Designing a nanobody against an Alicyclobacillus UPF0102 protein

The starting design was a nanobody that sat against a helix and a nearby strand of its target, the UPF0102 protein AN477_22195 from Alicyclobacillus. All structures and outcomes here are computer predictions, and none has been tested experimentally.

The target sequence, possibly one domain of the protein: MNDRQLLGRAGEEFVERYLGSCLGWNIVSRNWRCAAGELDLVAIEHECLVIVEVRTRRGIETGRAVEAVDRKKLRQLYRVIPFFLAAFQSLSQLPLRLDVVALHIEHWTVQELTHVRNALILDLLYS

The starting nanobody: QVQLVESGGGLVQPGRSLRLSCAASGYTISSDYMAWYRQAPGKQRELVASITSAGLLYYADSVKGRFTISRDNGKNTVYLQMNSLKPEDTAVYYCNVYLLQYWGQGTQVTVSS

A model of the two together, with the target as the first chain:
Amino acid sequence: MNDRQLLGRAGEEFVERYLGSCLGWNIVSRNWRCAAGELDLVAIEHECLVIVEVRTRRGIETGRAVEAVDRKKLRQLYRVIPFFLAAFQSLSQLPLRLDVVALHIEHWTVQELTHVRNALILDLLYS
Amino acid sequence: QVQLVESGGGLVQPGRSLRLSCAASGYTISSDYMAWYRQAPGKQRELVASITSAGLLYYADSVKGRFTISRDNGKNTVYLQMNSLKPEDTAVYYCNVYLLQYWGQGTQVTVSS
């Protein structure tokens, strides 16, 4: 496993623990995989099902780069989410949300955490 | 039987240092996420510092540059070195081990002139 992969996994561990222990969210799944792709974290905040995309960066990043979810990632998420809901049918009735948690990391220390709630999801385009 | 024991708190003057310890028995802490939280009277418990199993560190903005979390696997203990203490740091400090869902009893830190 290369340094980028190690850092990414360490960041995901941190975010899971932060959401669970600090914010009190119910962690449903981590690194969930299916034929269509994977989801970093899935959690419940109150009665909202939250897909959490975790990003780790080294060096200086702008707020816009941290907040954006590119179209390729959105297409991947839209392909994966139906498989997840089929596997977890009891959760399929909950409101669904995408969040991004972006970590700025230097020298194996989190310098900044940015939590973007309700990152863009194009659910309504399919109705 | 698993226990987490916090120690090292006390009454100190502003600008002084304290070192908190969280010693574990019945559980090996090197493989887990460890965190220090604090709670002041009338306030919510807040995350102060943490270290992941892989060694990724986090510090709250209010303590960056003054506090350091570390782990000694040989002693099965996690530390919080607190330098340049301020009255705002007054709180009960708790260590937390995520996989155990366990909290210690806490140790009081009071910073007052």
């Amino acid at each position: 496993m290369n340094d980028r992969q190690l850092l990414g996994r360490a960041g995901e561990e941190f975010v899971e623990r932060y959401l669970g222990s600090c914010l009190g969210w119910n962690i449903v799944s981590r690194n969930w995989r299916c034929a269509a792709g994977e989801l970093d974290l899935v959690a419940i905040e109150h009665e909202c099902l939250v897909i959490v995309e975790v990003r780790t960066r080294r060096g200086i990043e702008t707020g816009r780069a941290v907040e954006a979810v590119d179209r390729k990632k959105l297409r991947q998420l839209y392909r994966v989410i139906p498989f997840f809901l089929a596997a977890f049918q009891s959760l399929s009735q909950l409101p669904l949300r995408l969040d991004v948690v972006a970590l700025h990391i230097e020298h194996w220390t989190v310098q900044e955490l940015t939590h973007v709630r309700n990152a863009l999801i194009l659910d309504l385009l399919y109705s | 039987q698993v226990q987490l024991v916090e120690s090292g708190g006390g009454l100190v003057q502003p600008g002084r240092s304290l070192r908190l310890s969280c010693a574990a028995s019945g559980y090996t802490i090197s493989s887990d996420y460890m965190a220090w939280y604090r709670q002041a009277p009338g306030k919510q418990r807040e995350l102060v510092a943490s270290i992941t199993s892989a060694g990724l560190l986090y510090y709250a903005d209010s303590v960056k540059g003054r506090f350091t979390i570390s782990r000694d696997n040989g002693k099965n203990t996690v530390y919080l070195q607190m330098n340049s203490l301020k009255p705002e740091d007054t709180a009960v400090y708790y260590c937390n081990v995520y996989l155990l869902q366990y909290w210690g009893q806490g140790t009081q830190v009071t910073v007052s002139s």

Residues are numbered sequentially along each chain, without an antibody numbering scheme. Most of the initial contact came from the nanobody's CDR2 loop. On the target's helix, E13 hydrogen-bonded with the binder's S53, while E13 and F14 lay against the binder's T52. The binder's L56 nestled among the target's A10, I105, W108, T109 and V110, and its L57 made backbone hydrogen bonds with W108 and V110. Next along, the binder's Y58 covered the target's F14 and V110, and its Y59 rested on T109. Outside CDR2, the binder's Y33 and Y98 leaned on the target's R17, and framework K64 hydrogen-bonded to the backbone of the target's Q111.

Each variant was made from the best design so far and compared with it.

S50→F, in CDR2, made predicted binding much weaker. The serine had only grazed the target's F14, and with phenylalanine there the model could not place the nanobody with confidence. Two aromatic rings can pair well, but this spot probably lacked room for another ring.

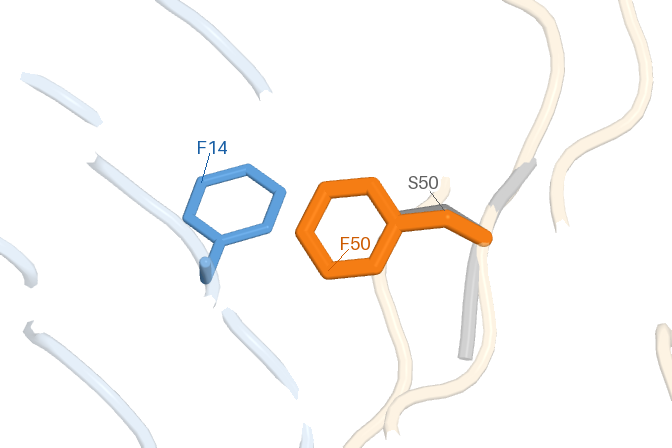
The binder's S50→F near the target's F14, with the variant overlaid on the earlier pose, the old side chain in gray, the new one in orange and the target in blue. In every panel, a dashed line is a polar contact in that particular model; the discussion ignores those that don't recur across predictions.

M34→V + L99→R, in CDR1 and CDR3, had a positive predicted effect, and the pair became part of the best design so far. Position 34 made no steady contact with the target before or after. L99 had brushed the target's R17, and the arginine found no lasting partner. The contacts did not explain the gain, and neither substitution could be credited alone.

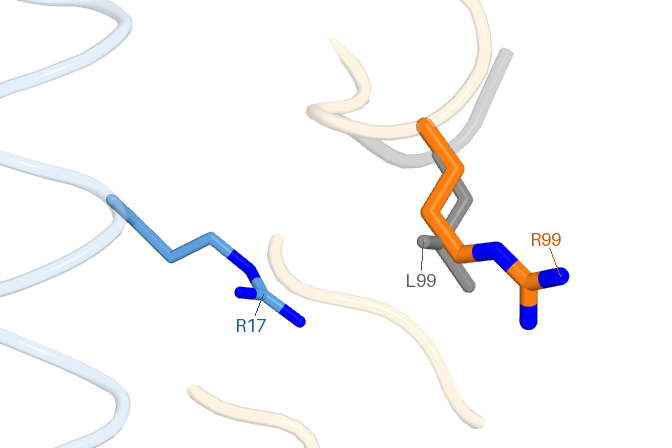
The binder's L99→R, shown with the target's R17.

With Y59→I in CDR2, the nanobody was less likely to bind, by the model. The tyrosine had rested on the target's T109, whereas isoleucine made no steady contact. The lost contact may have mattered, or isoleucine's branched, greasy side chain may simply have suited this position poorly.

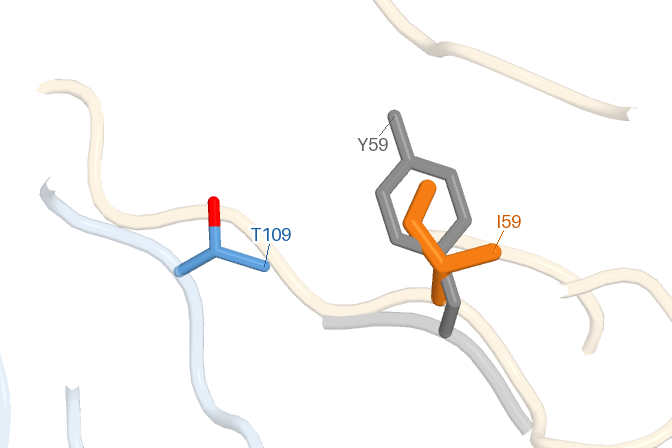
The binder's Y59→I beside the target's T109.

Q101→N, in CDR3, left predicted binding about the same. Neither amide side chain had a steady partner on the target, so shortening it by one carbon changed little. Q101 was kept.

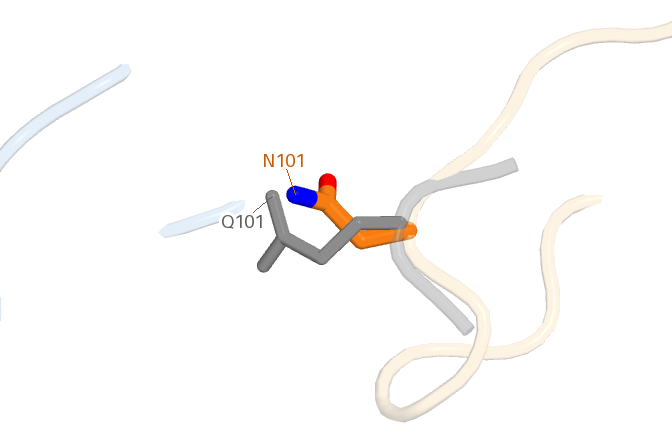
The binder's Q101→N, with no target residue close enough to be drawn.

S53→N, in CDR2, weakened predicted binding. Serine had held the target's E13 through both its backbone and its side chain, and asparagine kept only the backbone hydrogen bond. Elsewhere, a contact between the binder's framework L47 and the target's Y18 was lost. Asparagine can also donate hydrogen bonds, but the short hydroxyl apparently had the better reach and angle for this carboxylate.

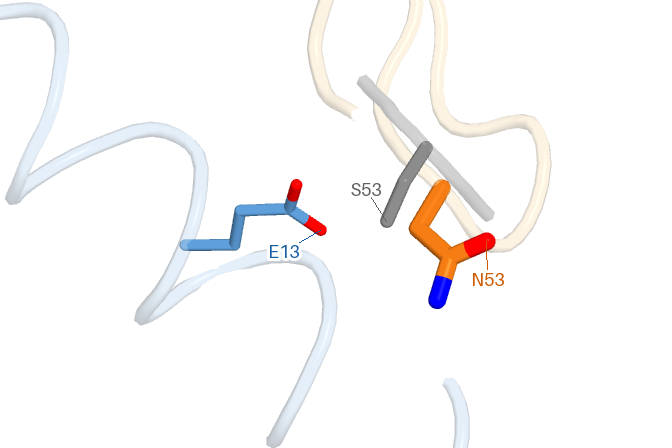
The binder's S53→N next to the target's E13.

For A54→L + Y58→F, both in CDR2, the predicted effect was negative. Alanine had only skimmed the target's A10, E13 and W108, while leucine pressed against R9, A10 and W108. Phenylalanine kept the tyrosine's contacts with the target's F14 and V110, and the binder's L47 shifted from the target's Y18 to C22. The extra contact brought no net benefit, though the cost could have come from either the bulk at 54 or the missing hydroxyl at 58.

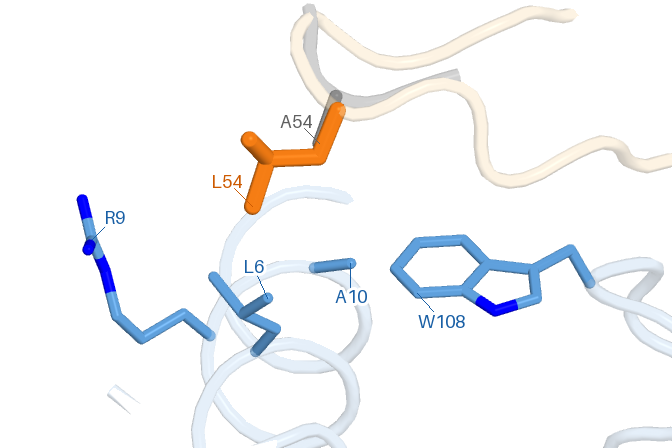
The binder's A54→L among the target's L6, R9, A10 and W108.

T52→D, in CDR2, made the design far less likely to bind, by the model. Threonine had fitted against the target's E13 and F14, and the aspartate variant had no reliable placement. A negative charge beside a glutamate and a nonpolar ring would be expected to suffer both repulsion and poor access to water, which may explain the result.

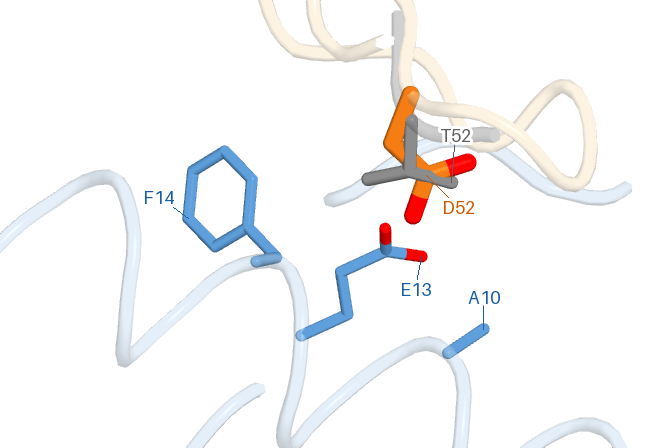
The binder's T52→D, with the target's A10, E13 and F14.

Predicted binding was weaker with S53→G + L56→V in CDR2. Glycine kept the backbone hydrogen bond to the target's E13 but had no side chain to add another. Valine touched the target's A10, F14 and W108, giving up leucine's reach to I105, T109 and V110. New contacts from the binder's Y33 and Y37 to the target's S21 did not make up the difference. Either substitution could have been responsible, although the lost hydroxyl bond echoed S53→N.

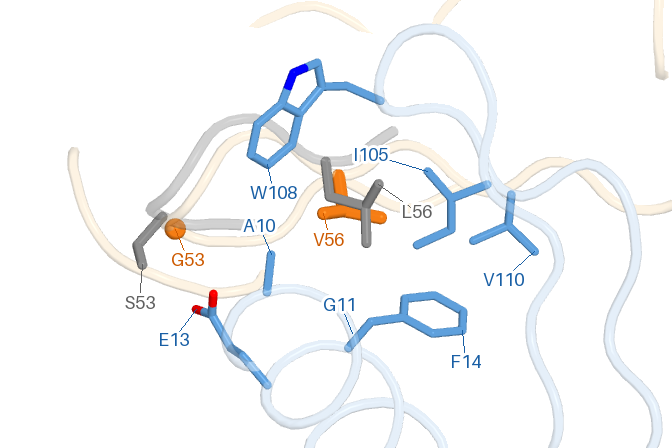
The binder's L56→V and S53→G, with target residues including A10, E13, F14, I105, W108 and V110.

L57→W + Y98→V, in CDR2 and CDR3, had a strongly negative predicted effect. Tryptophan preserved the backbone bonds to the target's W108 and V110 and lay against W108 as well as T109. Valine, much shorter than tyrosine, hardly reached the target's R17. Other contacts shifted too: the binder's Y59 left T109, its A54 met A10, and its L47 traded Y18 for F14 and C22. A bulky ring at 57 or thinner cover at 98 might have unsettled the fit, but this variant could not separate them.

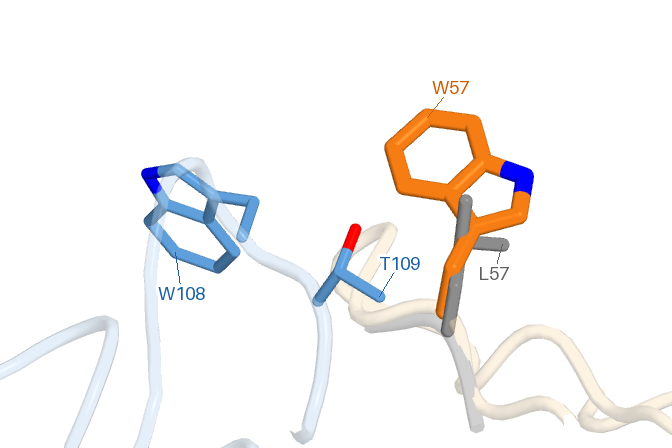
The binder's L57→W alongside the target's W108 and T109.

L56→W left predicted binding much weaker. Leucine had filled the space bordered by the target's A10, I105, W108, T109 and V110, and the model found no dependable arrangement with tryptophan. Although that pocket was largely nonpolar, a rigid double ring was probably too big for it.

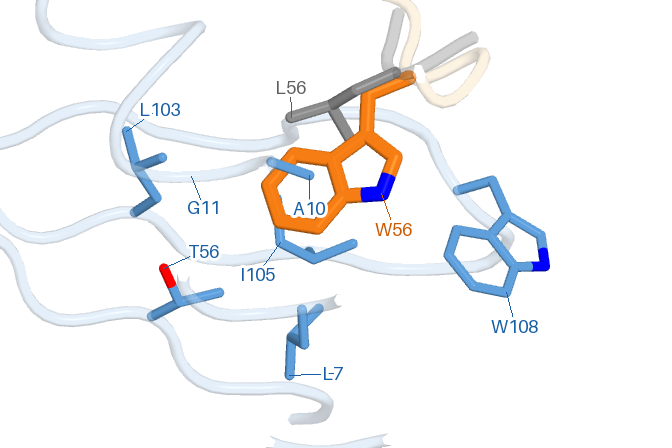
The binder's L56→W among target residues including L7, A10, G11, I105 and W108.

The predicted effect of G55→I, in CDR2, was also strongly negative. Glycine had made only glancing contact with the target's W108, yet replacing it left the binding arrangement uncertain. Glycine allows backbone angles that isoleucine resists, so its role may have been to shape the turn that presents the binder's L56.

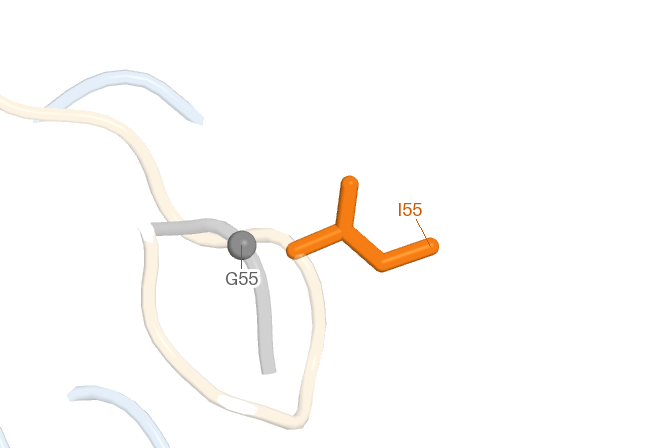
The binder's G55→I, with no target residue near enough to be shown.

With L56→Y, the model rated the nanobody much less likely to bind. Leucine's snug contacts between the target's helix and strand gave way to a complex that could not be modelled with confidence. Together with the tryptophan result, this suggested a pocket that takes a medium-sized aliphatic side chain more readily than a large aromatic one.

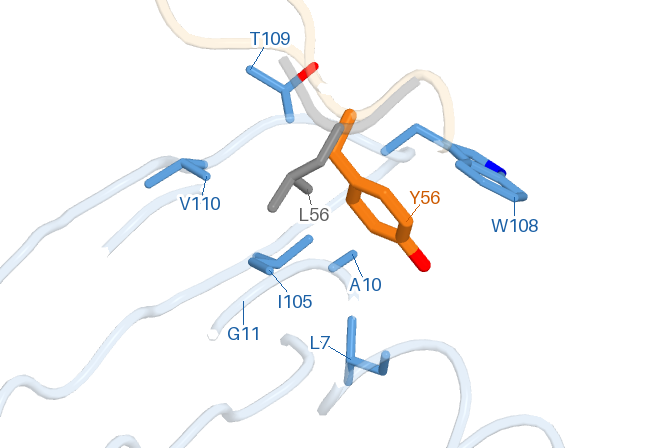
The binder's L56→Y, surrounded by the target's L7, A10, G11, I105, W108, T109 and V110.

Y33→T, in CDR1, made predicted binding stronger and was carried forward. Tyrosine had leaned on the target's R17, and threonine kept that contact while adding a hydrogen bond to E13. The binder's Y98 also gained contact with the target's E16, and R99 formed a salt bridge with the same glutamate, while the binder's L47 left the target's Y18. The smaller side chain may have let CDR1 and CDR3 settle closer to the helix, with its hydroxyl well placed for E13.

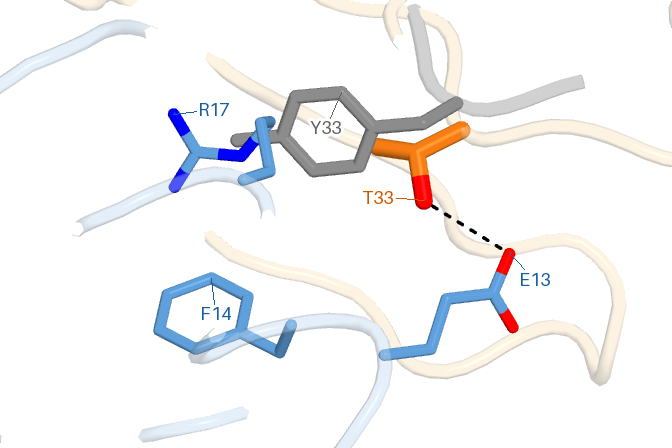
The binder's Y33→T, facing the target's E13, F14 and R17.

L57→T had a positive predicted effect and joined the best design so far. The backbone bonds to the target's W108 and V110 stayed in place. Where leucine had merely rested on the target's T109, threonine hydrogen-bonded to it and also to the backbone of W108. This edge of the target offered polar partners, which a small hydroxyl side chain seemed to use better than a hydrophobic one.

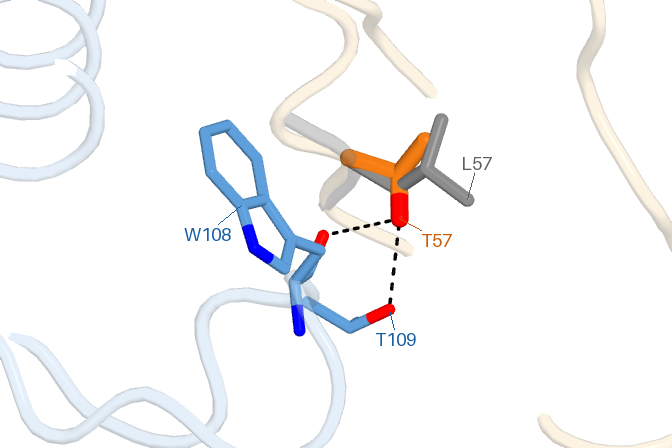
The binder's L57→T against the target's W108 and T109.

Y58→L made binding less likely, by the model. Leucine touched the same target residues as tyrosine, F14 and V110, and the binder's L56 even gained contact with F14. The contacts alone did not account for the drop. Tyrosine's flat ring may have covered the patch better, though its hydroxyl could also have mattered, since the earlier variant containing Y58→F had fared worse too.

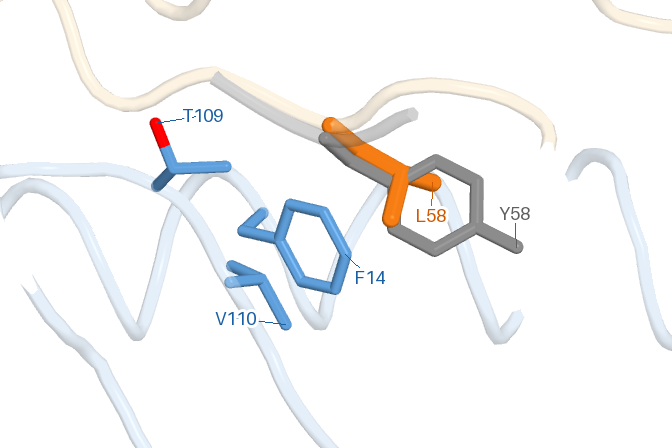
The binder's Y58→L, with the target's F14, T109 and V110.

T33→L + A54→P gave weaker predicted binding. By this stage the binder's T33 was holding the target's E13 through both backbone and side chain. Leucine kept the backbone bond and lay against E13 and R17, but had no hydroxyl to offer. Proline added the target's A10 to the W108 contact that alanine had been making. Losing the hydroxyl bond was a plausible cause, but proline's constraint on the CDR2 turn could not be ruled out.

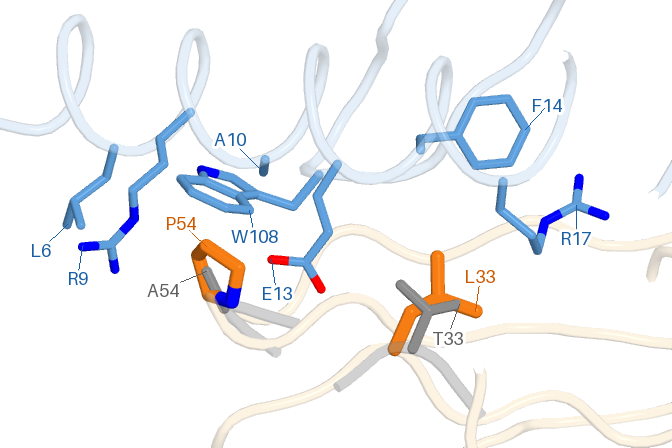
The binder's T33→L and A54→P, with target residues including A10, E13, R17 and W108.

Y98→M was roughly neutral in its predicted effect. Methionine lay along the target's E16 and R17 just as tyrosine had, although a hydrogen bond from the binder's framework Y37 to R17 disappeared. Enough length to cover these side chains seemed more important than an aromatic ring. Y98 stayed.

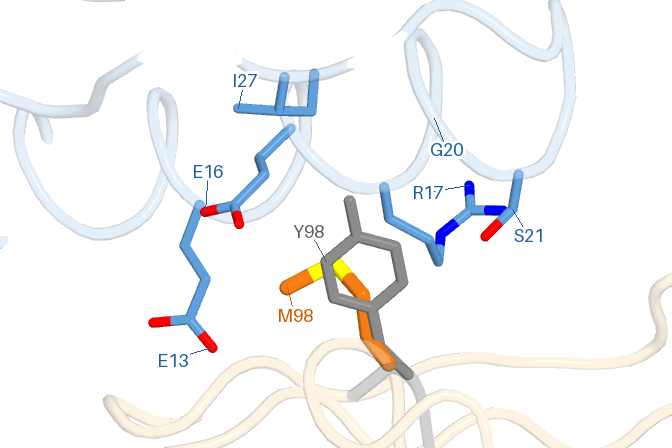
The binder's Y98→M near target residues including E13, E16 and R17.

After S31→D, in CDR1, the design was about as likely to bind as before, by the model. Serine had been at the fringe of the target's E13, and aspartate made no steady contact. The charge was probably tolerated because it could stay out in water. The substitution was not kept.

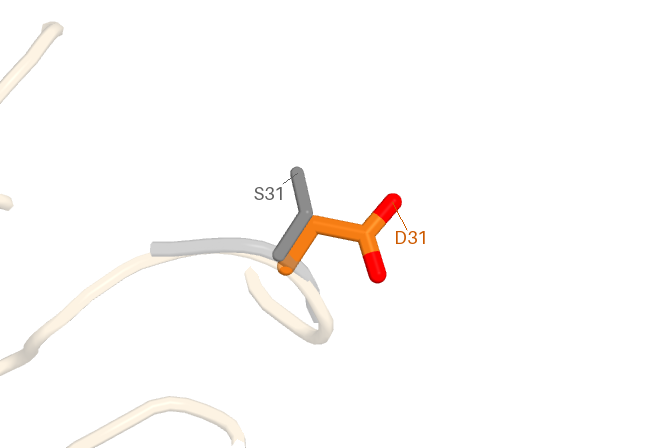
The binder's S31→D, with no target residue within range to be drawn.

Y59→N left predicted binding essentially unchanged, and tyrosine was retained. Asparagine made only a faint contact with the target's T109, where tyrosine had rested firmly. That argued against the lost contact as the whole reason for the earlier Y59→I result. Isoleucine's shape or hydrophobicity may have been the problem, although the two substitutions were made in different backgrounds.

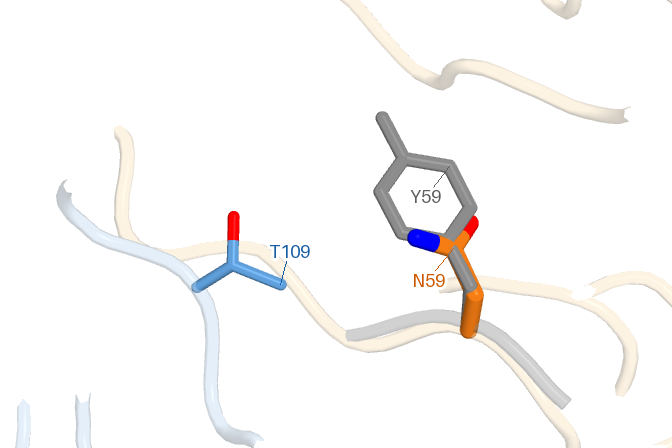
The binder's Y59→N close to the target's T109.

The best design overall carried Y33→T + M34→V + L57→T + L99→R. Its predicted binding was much stronger than that of the starting nanobody, and its interface was modelled with confidence.

The final sequence: QVQLVESGGGLVQPGRSLRLSCAASGYTISSDTVAWYRQAPGKQRELVASITSAGLTYYADSVKGRFTISRDNGKNTVYLQMNSLKPEDTAVYYCNVYRLQYWGQGTQVTVSS

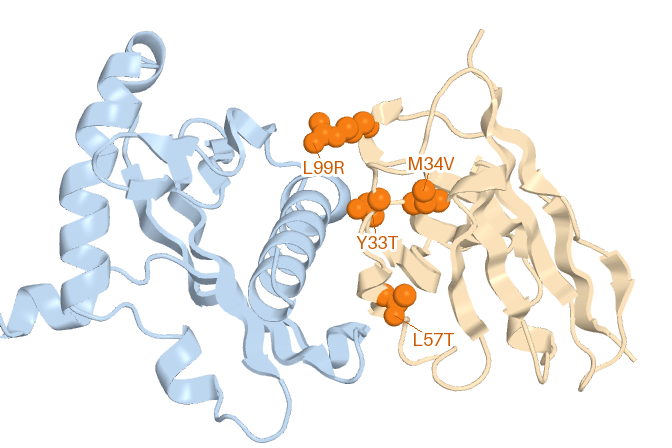
The whole final complex, with the target in pale blue, the binder in pale orange and the side chains that differ from the start as orange spheres.

For this target, the predictions favored a close-fitting CDR2 with a nonpolar center and small hydroxyl side chains around it. The center was the binder's L56, between the target's A10 and the stretch from I105 to V110, supported by Y58 over the target's F14 and V110. The binder's T33 and S53 supplied hydrogen bonds to the target's E13, with uncharged T52 tucked alongside. Its T57 secured the other side through backbone and side-chain bonds to the target's W108 to V110 segment.

Around the target's E16 and R17, the model accepted a long side chain, tyrosine or methionine, at binder position 98. The binder's Y37 bonded to R17 and its R99 paired with E16, although that arginine also sat near the like charge of the target's R30 and was never tested alone. Binder positions 31, 59 and 101 tolerated the small polar replacements tried.

The predictions argued most strongly against large rings at binder positions 50 and 56, a negative charge at 52, and isoleucine in place of G55. They also disfavored asparagine at 53, leucine at 58 and isoleucine at 59. Larger residues at 54, tryptophan at 57 and valine at 98 appeared only in unfavorable pairs, so they remained suspect individually. Where a single substitution strengthened predicted binding, it replaced a bulky side chain with a threonine that could reach a polar partner.